User: The target is a bacterial MORN repeat variant, possibly one domain of a longer protein, and the binder is a 93-residue minibinder.
Target sequence: MKALLFFSCYLMVATLVTSDGGNITNEKISLEGVWELQNQQMYEDGTVSEIMENENGYRQVKMYSKGKVMWTRNDPSDSNEWFGYGTYTIKNGMLEERLEYASGPMMKVVDTTQVFRFELVMEKKAYQQIQLDDDGNRFHGESYTRVE
Starting binder: KVKIEKNGNKNTAHIKETKKKKALSKINAVLQYFQRVKGQPIKVPKEIIVPEDAAEVIIQIENGELKKIIFKDKSGKVIKEIDPDGKVIEYKQ

Predicted structure:
């Protein structure tokens, strides 16, 4: 296990070195900024099987800045408060978020799952984070549009 | 295949999978989805051991709480149940 971590760190460094600026001349594509949830998807057998729109007043906003992530959820049908703060990294098309603290209900979830990994599909003003199962198959997606 | 049925305050996920590793993978994905997106269930078992002869898994969530995870064999017979505290009931047939 520890050897895999060292190997992963080496690959991470090599990836950074080989990530030259050759394609940076396209519009700057980055998670930096403020994003609002548009809708969610369920996946079955690699394809979208259902699109779930936000219900009355449901909103979720995510902010990314300099390796930090935070999000807040407004759900008028839910008496609980939902928010989280932590760090993120992007590697090989995967978004990893590690929660450092969160609202009470979410802190109980963190007791069993502290690191969340998503496939990242990204454009300048929109992104999708896709939860994968342990085999790498798409399960659930969240689509966001840029606020800032 | 994973199917999620909602009926009032009950959510039931049905997972048809005969391979233990893939079944566990889908169980974890369902639980993470509910916890992250629906905010519940908060309490889930810390360890889930899928029986070798499982062919279907049923995850029952009622009033936002996990009630049990049920494993069925190919004939549809219940062979194992796990509650949120990790208590296991095995049906020996």
């Amino acid at each position: 296990m520890k050897a895999l971590l060292f190997f992963s760190c080496y690959l991470m460094v090599a990836t950074l070195v080989t990530s030259d600026g050759g394609n940076i001349t396209n519009e700057k594509i980055s998670l930096e900024g403020v994003w609002e949830l548009q809708n969610q998807q369920m996946y079955e057998d690699g394809t979208v099987s259902e699109i779930m729109e936000n219900e009355n007043g449901y909103r979720q906003v995510k902010m990314y800045s300099k390796g930090k992530v935070m999000w807040t959820r407004n759900d008028p049908s839910d008496s609980n408060e939902w928010f989280g703060y932590g760090t993120y990294t992007i590697k090989n098309g995967m978004l990893e978020e590690r929660l450092e603290y969160a609202s009470g209900p979410m802190m109980k979830v963190v007791d069993t799952t502290q690191v969340f990994r998503f496939e990242l599909v990204m454009e300048k003003k929109a992104y999708q984070q896709i939860q994968l199962d342990d085999d790498g198959n798409r399960f659930h997606g969240e689509s966001y549009t840029r606020v800032e | 295949k994973v199917k999620i049925e909602k009926n009032g305050n009950k959510n039931t996920a049905h997972i048809k999978e005969t391979k233990k590793k893939k079944a566990l993978s889908k169980i974890n994905a369902v639980l993470q989805y509910f916890q992250r997106v629906k905010g519940q269930p908060i309490k889930v078992p810390k360890e889930i051991i899928v029986p070798e002869d499982a062919a279907e898994v049923i995850i029952q969530i009622e009033n936002g709480e996990l009630k049990k995870i049920i494993f069925k064999d190919k004939s549809g017979k219940v062979i194992k149940e796990i509650d949120p505290d990790g208590k296991v009931i095995e049906y020996k047939q």
What does the binding site look like?

Reply: It is mostly strand surface, with greasy and aromatic patches (the target's M42, W71, W82, L99, F116, F118 and F139) beside acidic residues (E44, E50, D75, D78, D133 to D135, E142). A short helical stretch, P105 to M107, adds more hydrophobic surface. The binder meets it mainly with strand 1 and helix 1. In the starting model, binder R36 packs on F116 and F118, hydrogen-bonds to H140 and pairs with E142, while K1 pairs with E44 and D45. Both the structures and the binding outcomes discussed here are computed from models of the two proteins together; none of it is measured.

User: Start with K26I/A29N, both in helix 1. Does the pair leave binding intact?

Reply: No, it is predicted to impair binding severely, so the template stays as it was. A29 hydrogen-bonds through its backbone to the target's Q131 and packs on D133 and F139; K26 only brushes D133. With both edits, the model no longer places the binder reliably. A plausible reason is that a larger, polar asparagine suits the spot beside F139 less well than a small alanine, but the edits aren't separated.

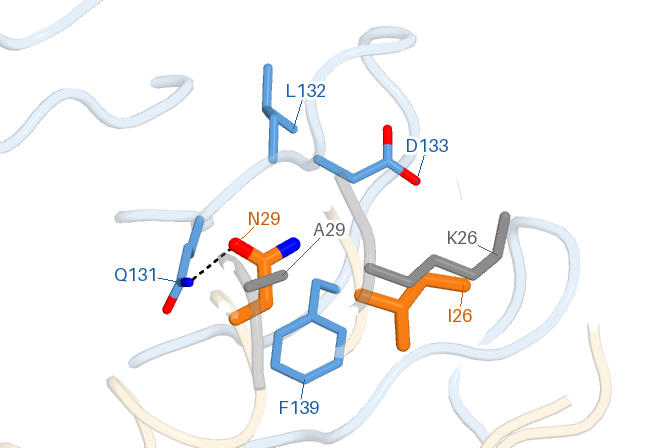
Close-up of A29N and K26I near the target's Q131, L132, D133 and F139, with old side chains gray, new ones orange and target residues blue. Here and below, any dashes link polar atoms that lie close in one sampled model; the text follows the consensus of the predictions, so the two can differ.

User: Next, S25Q/Y33F, also in helix 1. How would you characterise the binding outcome?

Reply: Strongly impaired binding, by prediction, and the template is kept. S25 hydrogen-bonds to the backbone of the target's D134, and Y33 packs on F139 and H140. The edited complex has no dependable pose, so there are no new contacts to read. Phenylalanine keeps the aromatic ring and glutamine can still hydrogen-bond, so the old contacts don't explain the size of the loss.

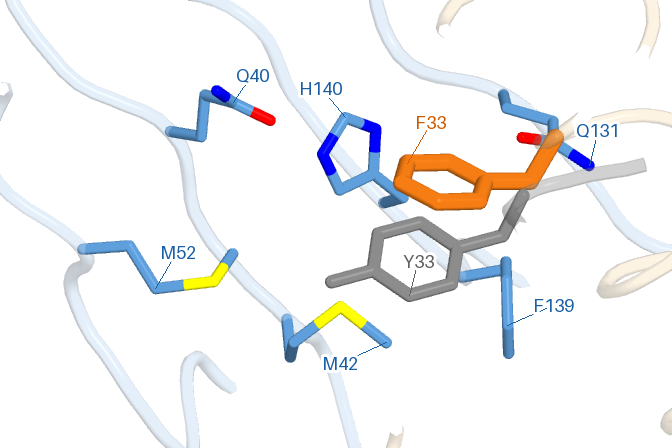
Close-up of Y33F, with the target's Q40, M42, M52, Q131, F139 and H140.

User: Now S25R/R36T/G39L, two helix edits and one in the loop after it. Is predicted binding going down?

Reply: No, it is expected to stay about level, and the template doesn't change. R25 gains a salt bridge with the target's D135, and L39 packs on W71 and M106, where glycine made only slight contact. T36 keeps F116 but loses F118, H140 and the E142 salt bridge. The binder also shifts: K6 now pairs with D75 and K26 with E44, while Y33 loses F139. The likely reading is that new charge pairs and greasy contacts offset what R36 gave up.

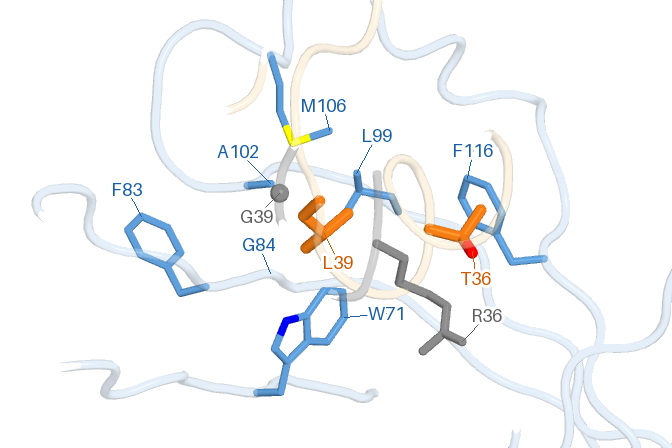
Close-up of R36T and G39L, with the target's W71, F83, G84, L99, A102, M106 and F116.

User: Does S25Y/R36H leave binding intact?

Reply: No, the prediction is a large loss, so neither edit is carried forward. S25's hydrogen bond to the D134 backbone and R36's contacts with F116, F118, H140 and E142 all belong to the old pose, and the edited complex has no reliable one. Histidine is usually neutral and would pair poorly with the target's E142. That can't be the whole story, since R36T also lost that salt bridge in a combination that held level.

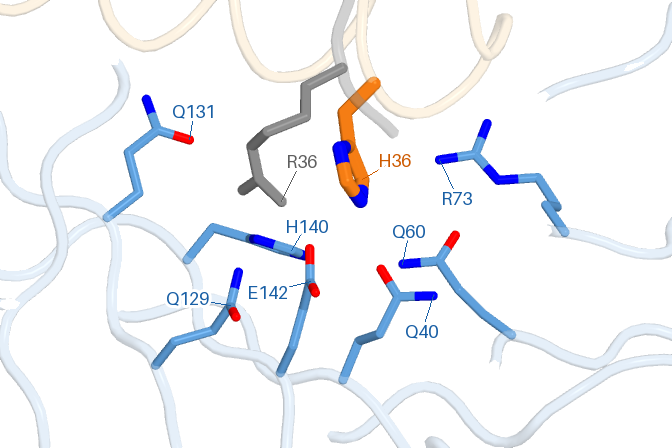
Close-up of R36H laid onto the earlier design's pose, with the target's Q40, Q60, R73, Q129, Q131, H140 and E142.

User: What about K1M, at the start of strand 1, together with R36Y? Characterise the outcome.

Reply: Much improved binding, by prediction, and both edits enter the template. M1 loses the salt bridges with E44 and D45, but still packs on E44 and gains a backbone hydrogen bond to it. Y36 packs on the target's W71, L99, F116 and F118, hydrogen-bonds to E97, and makes a backbone hydrogen bond to W82. An aromatic side chain with a polar hydroxyl probably suits this mixed pocket, though the pair doesn't show how much each edit contributes.

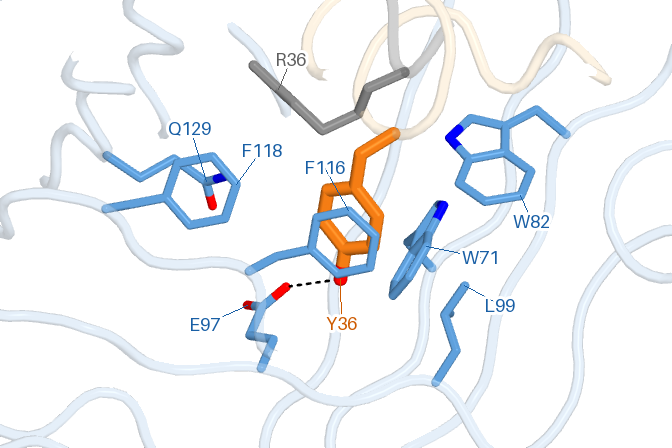
Close-up of R36Y, with the target's W71, W82, E97, L99, F116, F118 and Q129.

User: On that new template, Q32K/Y33R in helix 1. Does binding go down?

Reply: Yes, it is predicted to drop sharply, and the template stands. Q32 packs on the target's F116 and Q131, and Y33 on F139 and H140. The edited complex can't be placed with any certainty. The pair puts two positive charges where neutral side chains lay against aromatic residues, which may be the trouble.

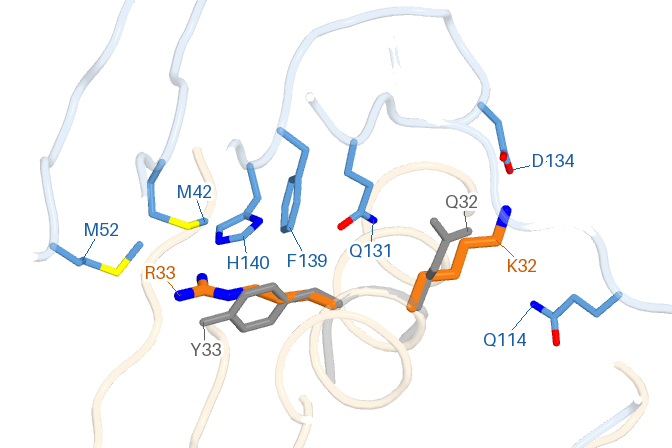
Close-up of Y33R and Q32K laid onto the earlier design's pose, with the target's M42, M52, Q114, Q131, D134, F139 and H140.

User: Here is a single edit, Y36F. Does it leave binding intact?

Reply: No, it is expected to impair binding badly, so Y36 stays. The edit removes only the hydroxyl, yet the model loses its dependable pose. Y36 had packed on W71, L99, F116 and F118 and hydrogen-bonded to the target's E97. Phenylalanine can't make that side-chain hydrogen bond, so the polar group probably matters as well as the ring.

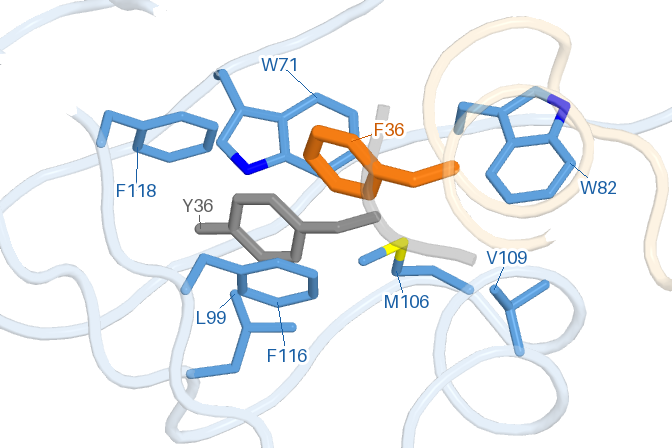
Close-up of Y36F, with the target's W71, W82, L99, M106, V109, F116 and F118.

User: Another single edit, Q35M, one position earlier in the helix. What is the outcome?

Reply: Strongly impaired binding, as modelled, and Q35 is kept. Q35 packs on the target's M106, and the edited complex has no trustworthy arrangement. Methionine is similar in length and should tolerate a greasy neighbour, so the contacts don't explain this result.

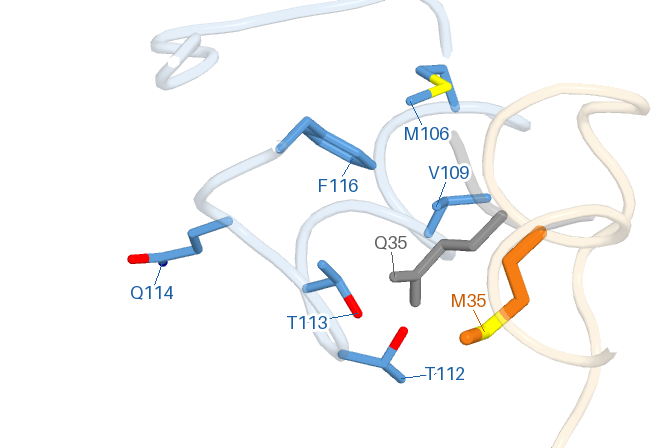
Close-up of Q35M, with the target's M106, V109, T112, T113, Q114 and F116.

User: K38H, near the end of helix 1: is binding going down?

Reply: No, it is predicted to go up, and H38 joins the template. K38 made a backbone hydrogen bond to the target's R73; H38 gives that up and packs on W82. The binder shifts, so V2 reaches M42 and K26 pairs with E44, while Q32 loses F116 and Q131 and Q35 loses M106. E17 also ends up near E44, an unfavourable pairing of like charges. Histidine's aromatic ring is probably a better partner for tryptophan than lysine's flexible chain.

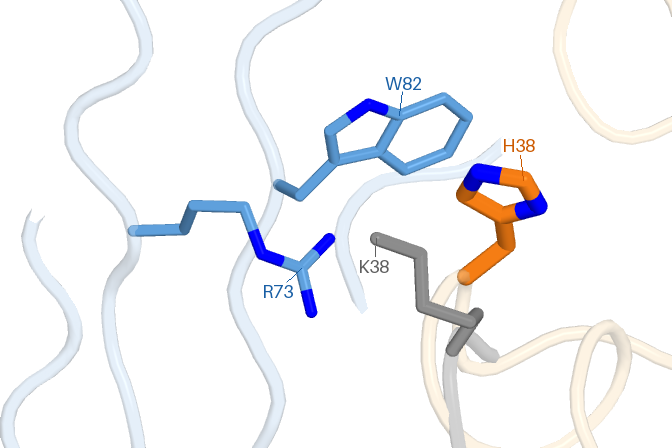
Close-up of K38H, with the old binder laid onto the new pose, beside the target's R73 and W82.

User: And H38Q, at the same position? Does it leave binding intact?

Reply: No, the prediction is a large loss, so H38 stays. Q38 only grazes R73 and W82. The pose moves again: M1 loses its backbone hydrogen bond to E44 and V2 loses M42, although Q32 regains F116 and Q131. Glutamine is polar but has no ring, which fits the idea that aromatic contact with W82 is what helps here.

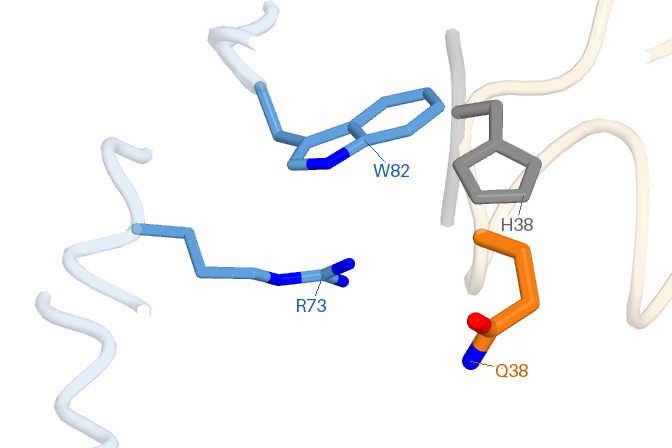
Close-up of H38Q, with the target's R73 and W82.

User: Consider A29F/V37I/G39F, which adds bulk in helix 1 and the following loop. Characterise the outcome.

Reply: Heavily impaired binding, by prediction, and none of the three is kept. Locally the contacts grow: F29 packs on Q131, L132, D133 and F139, I37 keeps the backbone hydrogen bond to R73 and adds H140, and F39 packs on W71, W82, F83, A102 and M106. But the binder shifts, and strand 1 loses M1's bond to E44 and V2's packing on M42. The added bulk may force that shift; the contact list alone doesn't account for so large a drop.

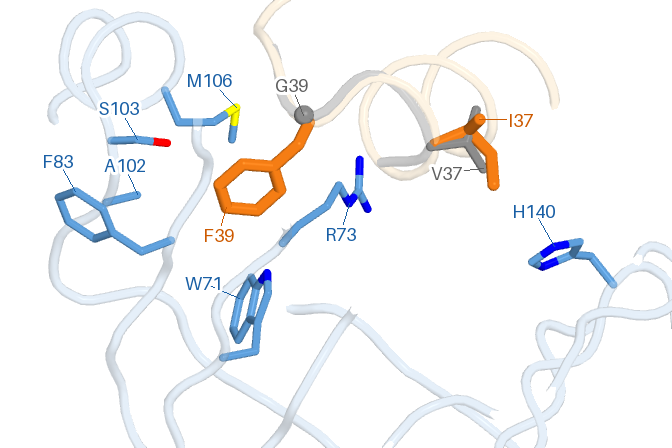
Close-up of G39F and V37I, with the old binder laid onto the new pose, near the target's W71, R73, F83, A102, S103, M106 and H140.

User: Now three loop edits, N9K/Q40W/G64Q. After these, does binding go down?

Reply: Yes, it is expected to fall a long way, and the template is unchanged. All three original residues touch the target only lightly. K9 finds no lasting contact, W40 packs on W82, and Q64 hydrogen-bonds to D78 and N80. Meanwhile V2 loses M42 and K26 loses its salt bridge with E44. The new loop contacts probably don't repay those losses.

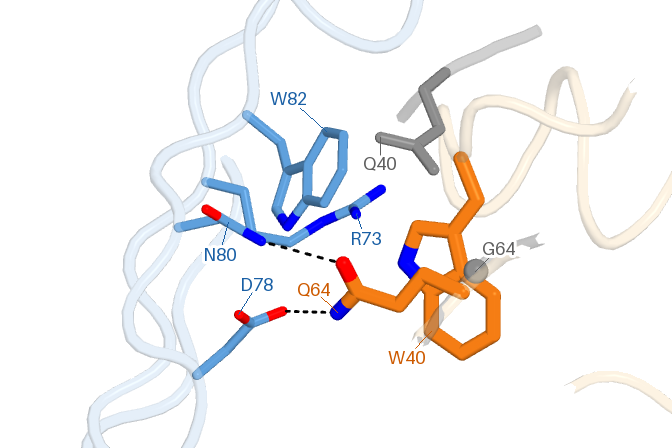
Close-up of Q40W and G64Q, with the old binder laid onto the new pose, near the target's R73, D78, N80 and W82.

User: Does I4Y/S25K/Y33T leave binding intact? That is one edit in strand 1 and two in helix 1.

Reply: No, it is predicted to impair binding severely, so all three are dropped. I4 lies lightly against the target's M42 and M52, S25 sits near D133 to D135, and Y33 packs on H140. No reliable pose remains. Lysine beside those aspartates should be welcome on charge alone, so a likelier weakness is threonine, which is small and has no ring to offer H140.

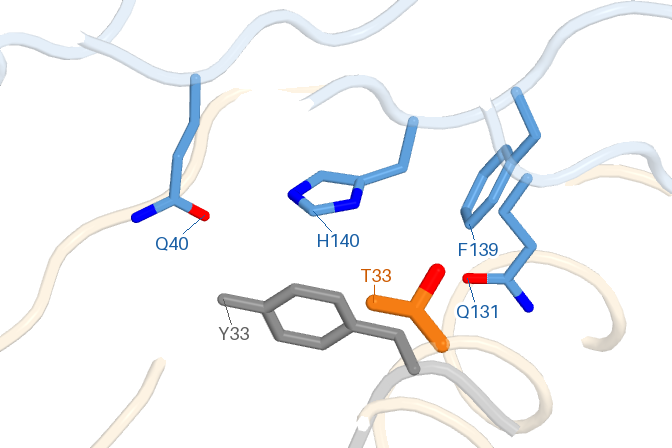
Close-up of Y33T, with the target's Q40, Q131, F139 and H140.

User: E17K in strand 2, A29E in helix 1 and P41Q in the loop, all together. What is the outcome?

Reply: Strongly impaired binding, in the model's view, and the template holds. E17K should ease the clash of like charges with the target's E44, and P41 only skims Q114. A29, however, packs on D133 and F139, and glutamate there would put a negative charge next to an aspartate. That repulsion is a reasonable suspect, though the complex has no dependable pose and the edits aren't separated.

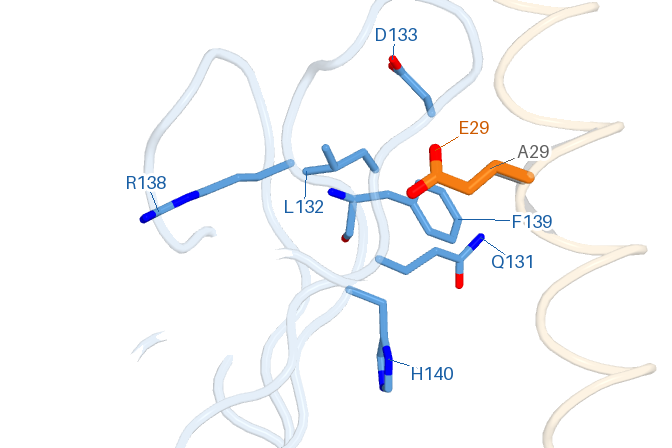
Close-up of A29E laid onto the earlier design's pose, with the target's Q131, L132, D133, R138, F139 and H140.

User: K21E/Q35M/Y36R, all in helix 1. Does binding go down?

Reply: No, it is predicted to improve, and all three enter the template. Position 21 has no steady contact with the target before or after. M35 packs on F116, just as Q35 did. Y36 had hydrogen-bonded to the target's K62, E97 and Q129; R36 still packs on F116 and F118, but now hydrogen-bonds to Q131 and H140 and pairs with E142. Elsewhere, K6 adds a salt bridge with D78, and Q40 packs on M106 and bonds to its backbone. Arginine's positive charge suits E142, but the gain belongs to the trio.

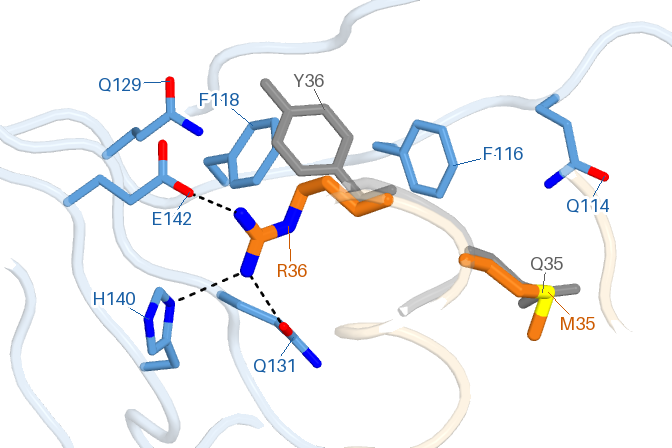
Close-up of Y36R and Q35M, with the target's Q114, F116, F118, Q129, Q131, H140 and E142.

User: On this template, K3N/I4L in strand 1 plus Q40W in the loop. Does binding stay intact?

Reply: No, a large loss is predicted, and the template stays. K3's salt bridge with the target's E50 disappears, L4 keeps its packing on M42, and W40 loses Q40's contacts with G104 and M106. The pose shifts, and K6 loses both D75 and D78. Neutral asparagine can't replace lysine's charge pairing, which probably contributes.

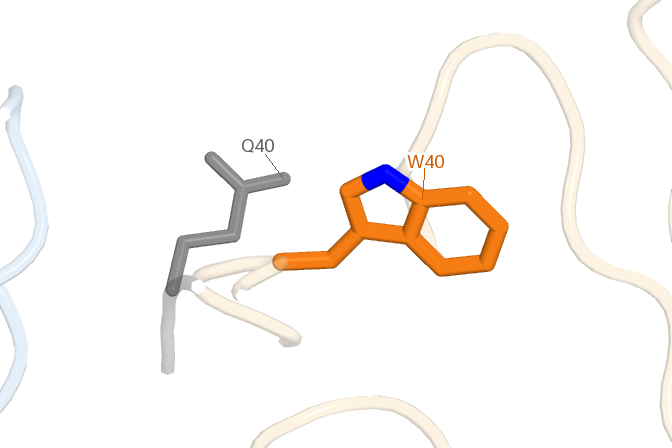
Close-up of Q40W, with the old binder laid onto the new pose and no target residue near enough to be drawn.

User: K6H in strand 1, with P41W and N63A in loops. Characterise the outcome.

Reply: Severely impaired binding, as predicted, so none is carried forward. H6 loses the salt bridges with D75 and D78. W41 trades P41's packing on M106, M107, V110 and Q114 for K108 alone, and A63 loses N63's hydrogen bond to N80. After the shift, H38 also leaves W82. All three edits cost local contacts; histidine's weaker positive charge is one likely part of it.

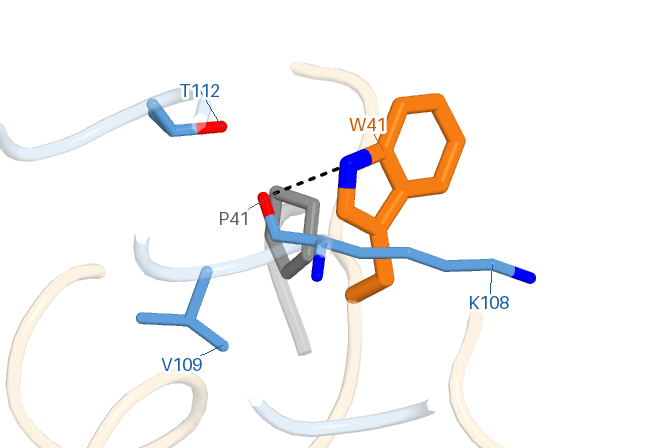
Close-up of P41W, with the old binder laid onto the new pose, near the target's K108, V109 and T112.

User: V2I in strand 1, N9F in a loop and R36I in helix 1: is binding going down?

Reply: Yes, it is predicted to go down steeply, and the template is kept. V2 packs on the target's M42 and F139, N9 barely reaches D78 and N80, and R36 holds F116, F118, Q131, H140 and E142. The edited complex has no dependable pose. Isoleucine can't hydrogen-bond or pair with E142 through its side chain, which is the most obvious local cost.

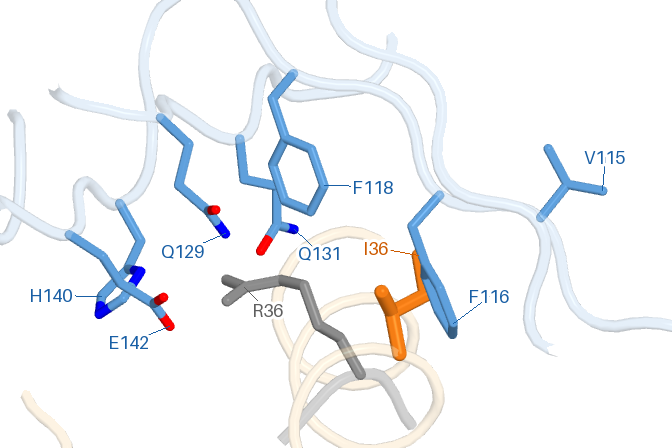
Close-up of R36I laid onto the earlier design's pose, with the target's V115, F116, F118, Q129, Q131, H140 and E142.

User: So which design comes out best, and how does it differ from the start?

Reply: The best is the template from K21E/Q35M/Y36R, predicted to bind far better than the start. It differs by K1M, K21E, Q35M and K38H; position 36 went from arginine to tyrosine and back.
Best design: MVKIEKNGNKNTAHIKETKKEKALSKINAVLQYFMRVHGQPIKVPKEIIVPEDAAEVIIQIENGELKKIIFKDKSGKVIKEIDPDGKVIEYKQ

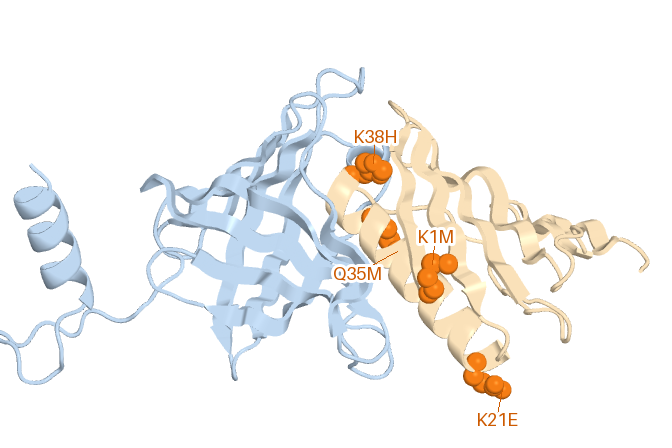
The whole final complex, target pale blue and binder pale orange, with side chains that differ from the start as orange spheres.

User: What does this target want from a binder?

Reply: The predictions favor a strand 1 that pairs greasy side chains with the target's M42 and F139 (V2, I4) and lysines with its acids (K3 with E50, K6 with D75 and D78). Losing either lysine came with a large predicted drop, though always alongside other edits.

In helix 1, position 29 favors a small residue: asparagine, phenylalanine and glutamate all appeared in failing combinations. Position 33 favors tyrosine; phenylalanine, arginine and threonine fared badly there, again never alone. Position 36 favors a side chain that both packs on F116 and F118 and offers a polar group. Tyrosine and arginine each served, depending on the rest of the design, while Y36F alone was costly. Position 38 has the clearest evidence: histidine against W82 beat both lysine and glutamine in single edits. Position 35 depends on context, since methionine failed alone but was part of a winning trio.

In the loops, Q40, P41 and N63 look best left as they are, and tryptophan at 40 failed in both combinations that included it. Avoid negative charge near D133, and don't judge an edit by its local contacts alone: several added new ones while the binder shifted and lost its hold elsewhere. E17, still close to E44, remains an open question, because E17K was tried only in company.